Reading a nanobody interface on ribosomal protein bS20, one design at a time

The target is the small ribosomal subunit protein bS20 from Lactobacillaceae, a component of the ribosome's small subunit. The binder is a nanobody, a single antibody domain that reaches its target mainly through three loops, CDR1, CDR2 and CDR3. Residues are numbered sequentially along each chain.

Target sequence: MPVIKSAIERMRTNEEARKKNASQKNEMRSAIKKFEKAEASGADDLDSAYRDAVAAIDHAKSKGLIKANNANRKKSHLANRLAKNDN
Starting binder sequence: EVQLVESGGGLVQAGGSLRLSCAASGSISGMNILRWYRQAPGKQRELVASITSSGITKYVDSVKGRFTISRDNAENTLYLQMNSLKPEDTAVYYCWDLSAASSAREYWGQGTQVTVSS

This is the structural model for those sequences.
Amino acid sequence: MPVIKSAIERMRTNEEARKKNASQKNEMRSAIKKFEKAEASGADDLDSAYRDAVAAIDHAKSKGLIKANNANRKKSHLANRLAKNDN
Amino acid sequence: EVQLVESGGGLVQAGGSLRLSCAASGSISGMNILRWYRQAPGKQRELVASITSSGITKYVDSVKGRFTISRDNAENTLYLQMNSLKPEDTAVYYCWDLSAASSAREYWGQGTQVTVSS
Repeated sequence: MPVIKSAIERMRTNEEARKKNASQKNEMRSAIKKFEKAEASGADDLDSAYRDAVAAIDHAKSKGLIKANNANRKKSHLANRLAKNDN
Repeated sequence: EVQLVESGGGLVQAGGSLRLSCAASGSISGMNILRWYRQAPGKQRELVASITSSGITKYVDSVKGRFTISRDNAENTLYLQMNSLKPEDTAVYYCWDLSAASSAREYWGQGTQVTVSS
């Protein structure tokens, strides 16, 4: 009885974590897409969109949703795009 | 938190050279884009140059061919080599790490004054 109840509790907790993790990944992807849209439209506040995207990537990394190497690659890619838009 | 401190400014005659340094209190290898800005009296702060962790550089047109941005990750230092200086380059120069997350990164330091006399 206790073993079955513990397994059910772990399954419920794992499902809640999966939903939260998926939502947090979507926040990261949304922030990156927002930067890409700002870049494509020539927005004046591209720096702000860059910082938001980097913050979202770092947040996802700190939660273990992406690995450090993946996070570093994403941030480096965004930085290179931002720099190419510098005048 | 890593702090950035500018130095190397001074008074120089037109045509002269200066090398600005931006010393970090910690590693800059994770700073994906570093920039130099300047602000002349009565003007808005303007971007001068930027360099990414992968080595991509960009310059504002008014300094192209005269200024060179570089970084030394081993010394945790950003540089701006300024050659063929003009009176129009007179300004306070600031370095900036455009890293994640920080409205607290509003800490524009004291900067370093560059004055170019004719």

The structures and the binding changes below are all a computational model's predictions; nobody has observed them in an experiment.

The modelled site lies mostly on target helices, with D86 and N87 in a loop. In the starting design, CDR1 places I33 against a greasy patch of Y50, A79, L82 and A83, while R35 forms salt bridges with D47 and D86. In CDR2, S50 hydrogen-bonds to D86, T52 and S54 hydrogen-bond to N80, I56 packs against N80, and K58 lies against K84 and D86. In CDR3, L98 covers D47, Y50 and R51, and A100 sits on V54 and A55.

Each design below carries two mutations and is compared with the template, the best design so far.

1. What's the verdict on S50F with S99T? Prediction: unfavourable, with weaker binding, so the starting design remains the template. S50, in CDR2, hydrogen-bonds to the target's D86, while S99, in CDR3, has no steady contact. The model settles on no reliable placement for either new residue. A likely factor is that phenylalanine is bulky and its side chain cannot hydrogen-bond to D86 as serine's can.

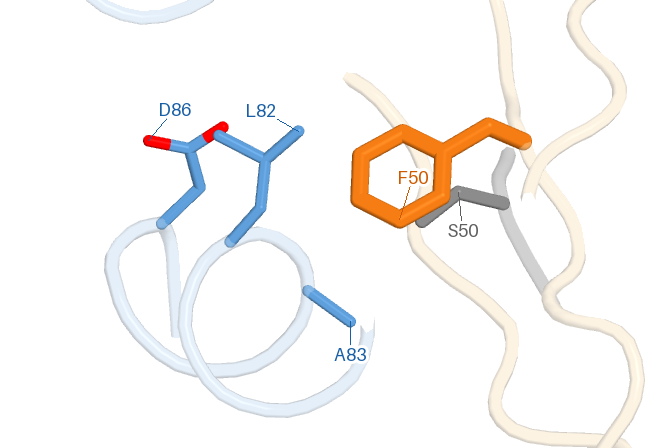
S50F near target residues L82, A83 and D86, with the old side chain in gray, the new one in orange and the target in blue. Dashes in these pictures mark polar contacts in a single prediction; the text counts only contacts that most of the models share.

2. Where does the design with A101S and S103G land relative to the template? Prediction: above it, with better binding; both mutations are carried forward. These CDR3 positions make no steady contact in the template. Afterwards S101 only grazes the target's D58, and G103 still has no lasting partner. The contacts don't explain the gain, and the two mutations can't be separated.

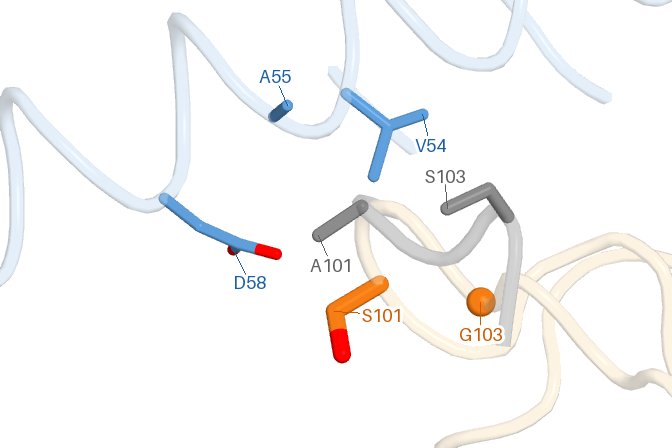
A101S and S103G near target residues V54, A55 and D58.

3. Does combining R35K with S54N cost us anything in binding to the target? Prediction: yes, a large loss, and the template stands. R35, in CDR1, bridges the target's acidic D47 and D86; S54, in CDR2, hydrogen-bonds to N80. Neither replacement gets a trustworthy position. Lysine keeps the positive charge but lacks arginine's broad, multi-pronged head group, which may make it a poorer partner for two acids at once.

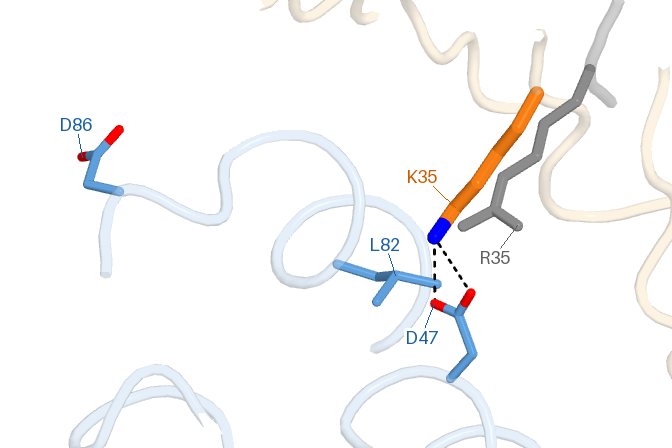
R35K near target residues D47, L82 and D86.

4. Suppose I33L and L98M were present. Would this binder become a poorer binder of the target? Prediction: yes, a poorer one, so neither mutation is kept. In CDR1, I33 packs on Y50, A79, L82 and A83, but L33 keeps only L82. In CDR3, M98 holds the same neighbours as L98, Y50 and R51. K58 gains packing on K84. The shrunken contact at 33 may account for the loss: leucine is equally greasy but shaped differently.

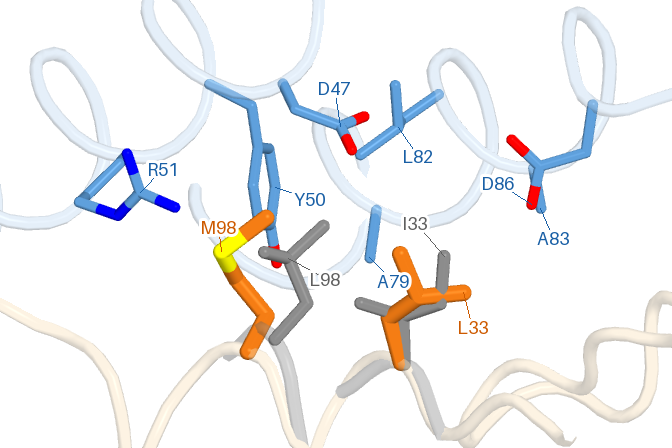
I33L and L98M near target residues D47, Y50, R51, A79, L82, A83 and D86.

5. What's the verdict on M31I with I56V? Prediction: favourable, with better binding, and both mutations join the template. Position 31, in CDR1, has no steady target contact before or after. In CDR2, V56 keeps I56's packing on N80 and K84 with a slightly smaller side chain. Nearby, T52 now packs on A79 and K58 on A83. Those extra contacts may contribute, though which mutation brings them is unknown.

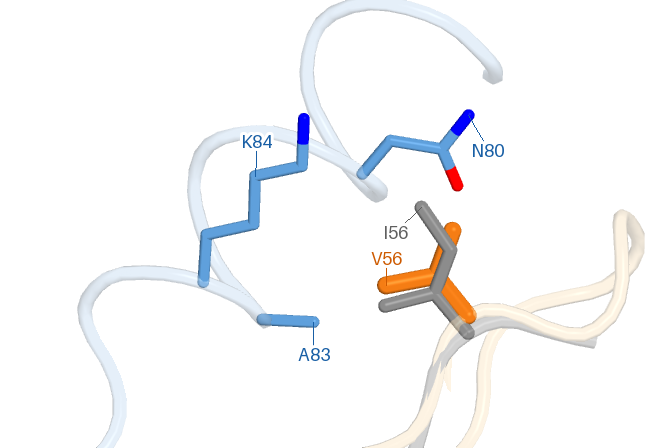
I56V near target residues N80, A83 and K84.

6. Where does the design with V56I and L98F land relative to the template? Prediction: far below it, so V56 and L98 stay. I56 touches the same N80 and K84 as V56, and F98, in CDR3, keeps Y50 and R51 while adding V54. Elsewhere, T52 loses its packing on A79 and N80, and K58 loses A83. One inference is that the larger side chains disturb their surroundings, since their own contacts look intact.

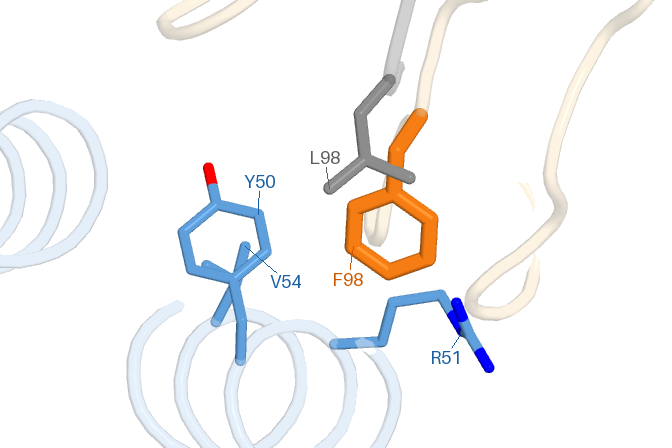
L98F near target residues Y50, R51 and V54.

7. Does combining S50G with K58R cost us anything in binding to the target? Prediction: yes, a great deal, and the template is unchanged. Both positions are in CDR2. S50 hydrogen-bonds to D86, while K58 packs on A83 and D86 and its side chain hydrogen-bonds to the backbone of K84. The new residues have no dependable placement. Glycine has no side chain to offer D86, a plausible part of the loss; arginine at least keeps the charge at 58.

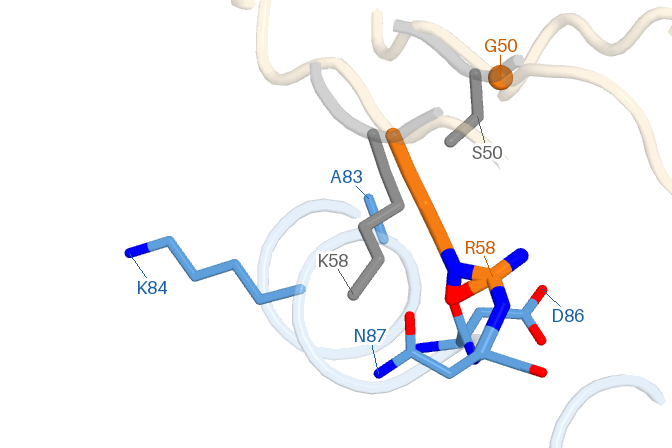
S50G and K58R near target residues A83, K84, D86 and N87.

8. Suppose L98S and A100Y were present. Would this binder become a poorer binder of the target? Prediction: yes, a much poorer one, and neither is adopted. Both sit in CDR3. L98 packs on Y50 and R51, whereas S98 makes only slight contact with Y50. A100 brushes D58, and Y100 finds no steady partner. I31 gains K75 and S76, and I33 gains A79, but N32 loses K75 and K58 loses A83. Serine is small and polar, so it probably cannot replace leucine's greasy cover.

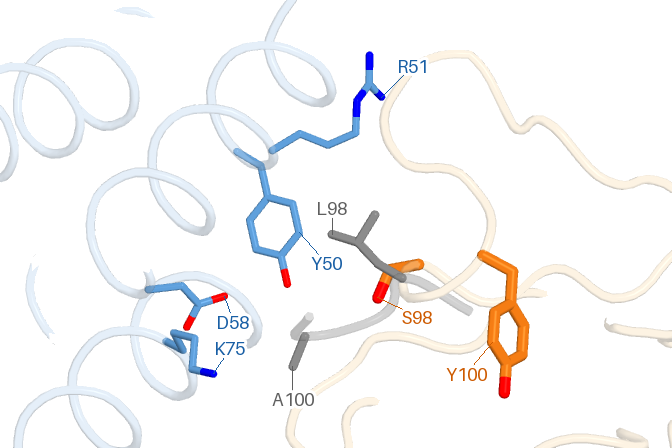
L98S and A100Y near target residues Y50, R51, D58 and K75.

9. What's the verdict on S54G with S99D? Prediction: favourable, with better binding, and both mutations enter the template. In CDR2, S54 gives up its hydrogen bond to N80, and G54 barely meets that residue. In CDR3, position 99 has no steady contact either way. I31 now packs on N72 and K75, and I33 on A79, while N32 loses K75, I33 loses A83 and T52 loses A79. The added negative charge may suit a target rich in lysine and arginine, but no contact proves it.

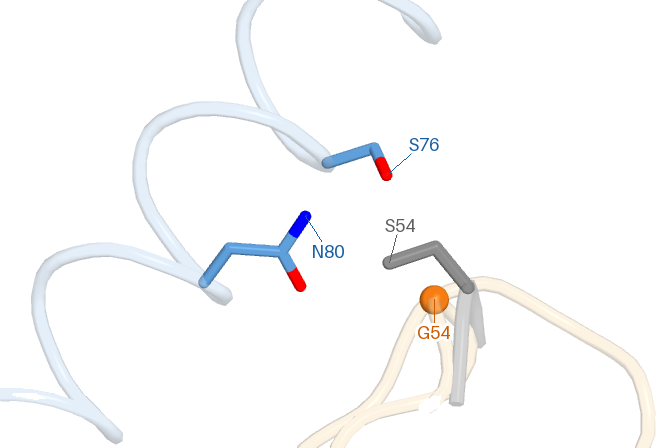
S54G near target residues S76 and N80.

10. Where does the design with A100W and G103Y land relative to the template? Prediction: far below it, so the small residues remain. In CDR3, A100 packs on Y50 and V54 and its backbone hydrogen-bonds to K75; G103's backbone hydrogen-bonds to D58. Neither large aromatic replacement can be placed with confidence. Their bulk may be too much where small residues let the loop's backbone come close.

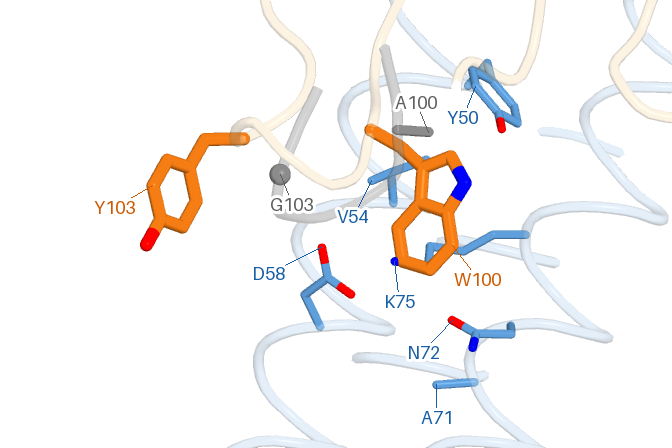
A100W and G103Y, laid onto the earlier design's pose, near target residues Y50, V54, D58, A71, N72 and K75.

11. Does combining S101M with S102L cost us anything in binding to the target? Prediction: yes, binding is lost, and the template holds its place. In CDR3, S101's backbone hydrogen bond to K75 gives way to M101 lightly touching N72 and K75. S102 grazes D58 and K75; L102 has no steady contact. I31 gains S76 and A100 gains K75, but A100 loses Y50 and G103 loses its backbone bond to D58. The lost hydrogen bonds probably outweigh the new packing.

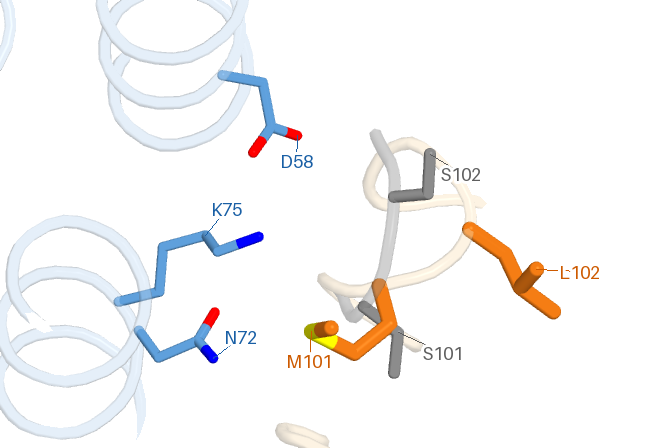
S101M and S102L near target residues D58, N72 and K75.

12. Suppose I31M and I33L were present. Would this binder become a poorer binder of the target? Prediction: yes, a much poorer one, so both isoleucines stay. In CDR1, I31 packs on N72 and K75, but M31 holds nothing steadily. L33 keeps Y50 and L82 and loses A79. N32 gains K75, and T52 gains packing on A79 and N80, while L47 and V60 both lose N87 and A100 loses Y50. The reduced greasy contact in CDR1 is a likely contributor.

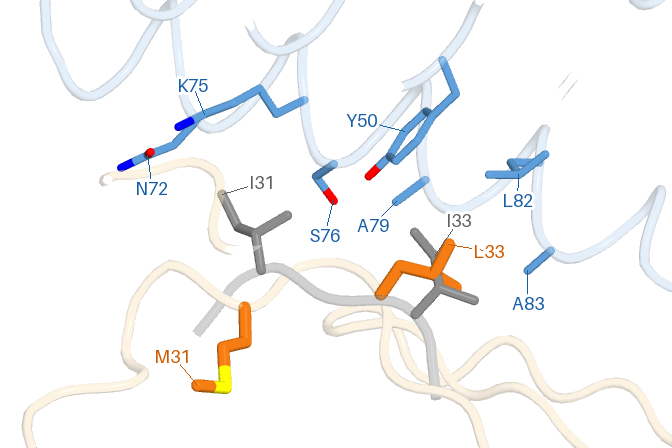
I31M and I33L near target residues Y50, N72, K75, S76, A79, L82 and A83.

13. What's the verdict on R35K with L98I? Prediction: unfavourable, with far weaker binding, and the template is kept. R35 in CDR1 again holds salt bridges to D47 and D86, and L98 in CDR3 packs on Y50 and R51. The model is unsure where either substitute goes. As before, lysine may serve the two acids less well than arginine, but the share owed to L98I is unknown.

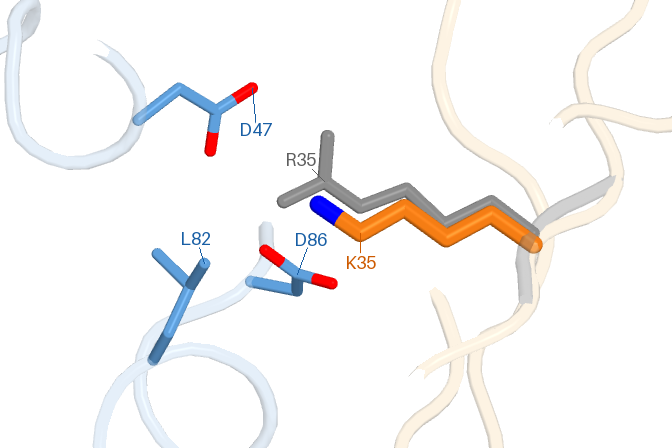
R35K, laid onto the earlier design's pose, near target residues D47, L82 and D86.

14. Where does the design with I33Y and G103K land relative to the template? Prediction: far below it, so neither mutation goes forward. I33, in CDR1, packs on Y50, A79 and L82; G103, in CDR3, makes a backbone hydrogen bond to D58. No reliable position emerges for Y33 or K103. Tyrosine is larger than isoleucine and carries a polar hydroxyl, which may fit this greasy patch poorly.

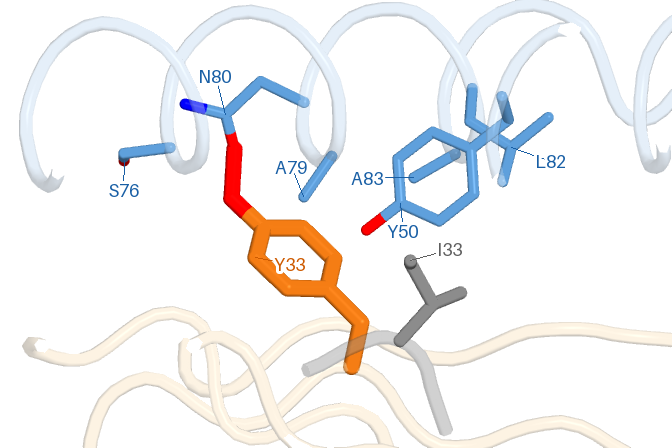
I33Y near target residues Y50, S76, A79, N80, L82 and A83.

15. Does combining I33Y with K58H cost us anything in binding to the target? Prediction: yes, heavily, and the template survives. I33 packs on Y50, A79 and L82. K58, in CDR2, packs on D86, and its side chain hydrogen-bonds to the backbone of K84 and D86. Neither new residue is placed convincingly. Histidine is shorter than lysine and mostly uncharged at neutral pH, so it may be a weaker neighbour for D86.

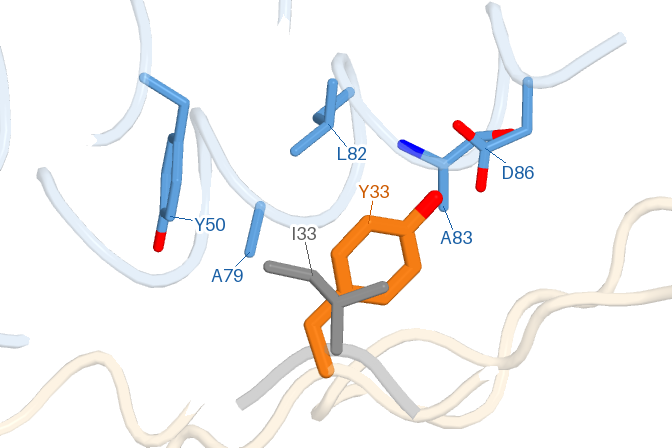
I33Y, laid onto the earlier design's pose, near target residues Y50, A79, L82, A83 and D86.

16. Suppose S50N and S101G were present. Would this binder become a poorer binder of the target? Prediction: yes, a much poorer one, so the template stays as it was. In CDR2, N50 keeps the hydrogen bond to D86 and adds packing on A83 and D86, and K58 gains K84. In CDR3, G101 merely skims K75 where S101 had a backbone hydrogen bond, and G103 loses its own to D58. Those CDR3 losses may matter, but the contacts don't fully explain so large a drop.

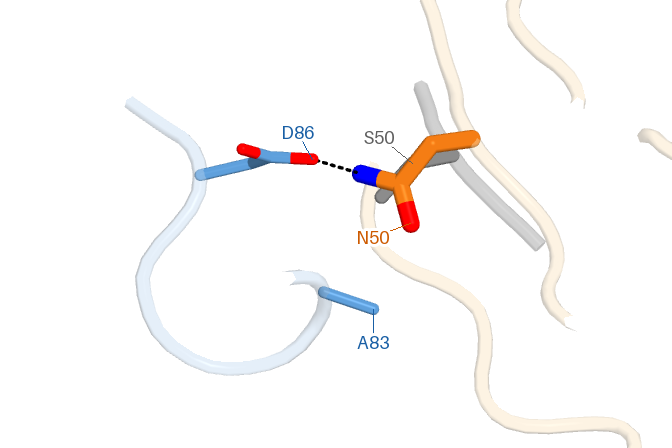
S50N near target residues A83 and D86.

The best design overall is therefore the one reached with S54G and S99D, which also carries A101S, S103G, M31I and I56V. Its binding is predicted to be far better than the starting design's.

Final binder sequence: EVQLVESGGGLVQAGGSLRLSCAASGSISGINILRWYRQAPGKQRELVASITSGGVTKYVDSVKGRFTISRDNAENTLYLQMNSLKPEDTAVYYCWDLDASSGAREYWGQGTQVTVSS

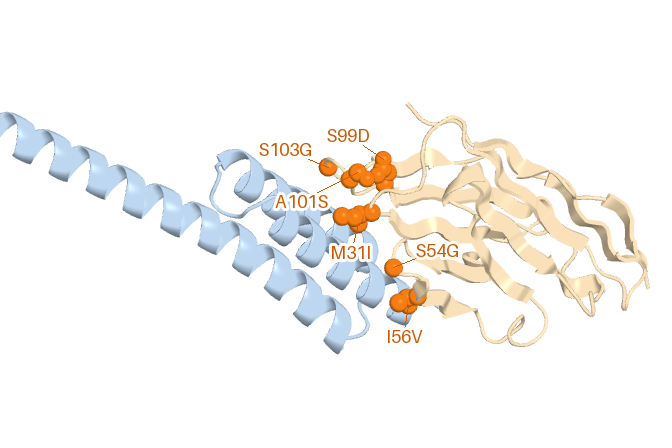
The whole final complex, with the target in pale blue, the binder in pale orange and the changed side chains as orange spheres.

What does this target want from a binder? The predictions favor a greasy centre flanked by charged and polar contacts. At 33, isoleucine suits the patch of Y50, A79 and L82; designs with leucine or tyrosine there all fall. At 98, leucine on Y50 and R51 is favored over methionine, phenylalanine, serine and isoleucine, though contacts alone don't always show why. At 31, isoleucine is modelled against N72 and K75.

Around that centre, the predictions favor arginine at 35 for the acids D47 and D86, lysine at 58 beside K84 and D86, and serine at 50 for D86. Even close relatives, such as lysine at 35 or arginine at 58, appear only in designs that lose heavily. In CDR3, small residues at 100, 101 and 103 go with backbone hydrogen bonds to K75 and D58, so bulky side chains there look best avoided. Small size isn't sufficient, though, since glycine at 101 also appears in a losing design.

Every design changes two positions at once, so these lessons belong to combinations more surely than to single residues. The gains at 54, 56, 99, 101 and 103 in particular come in pairs that were never separated.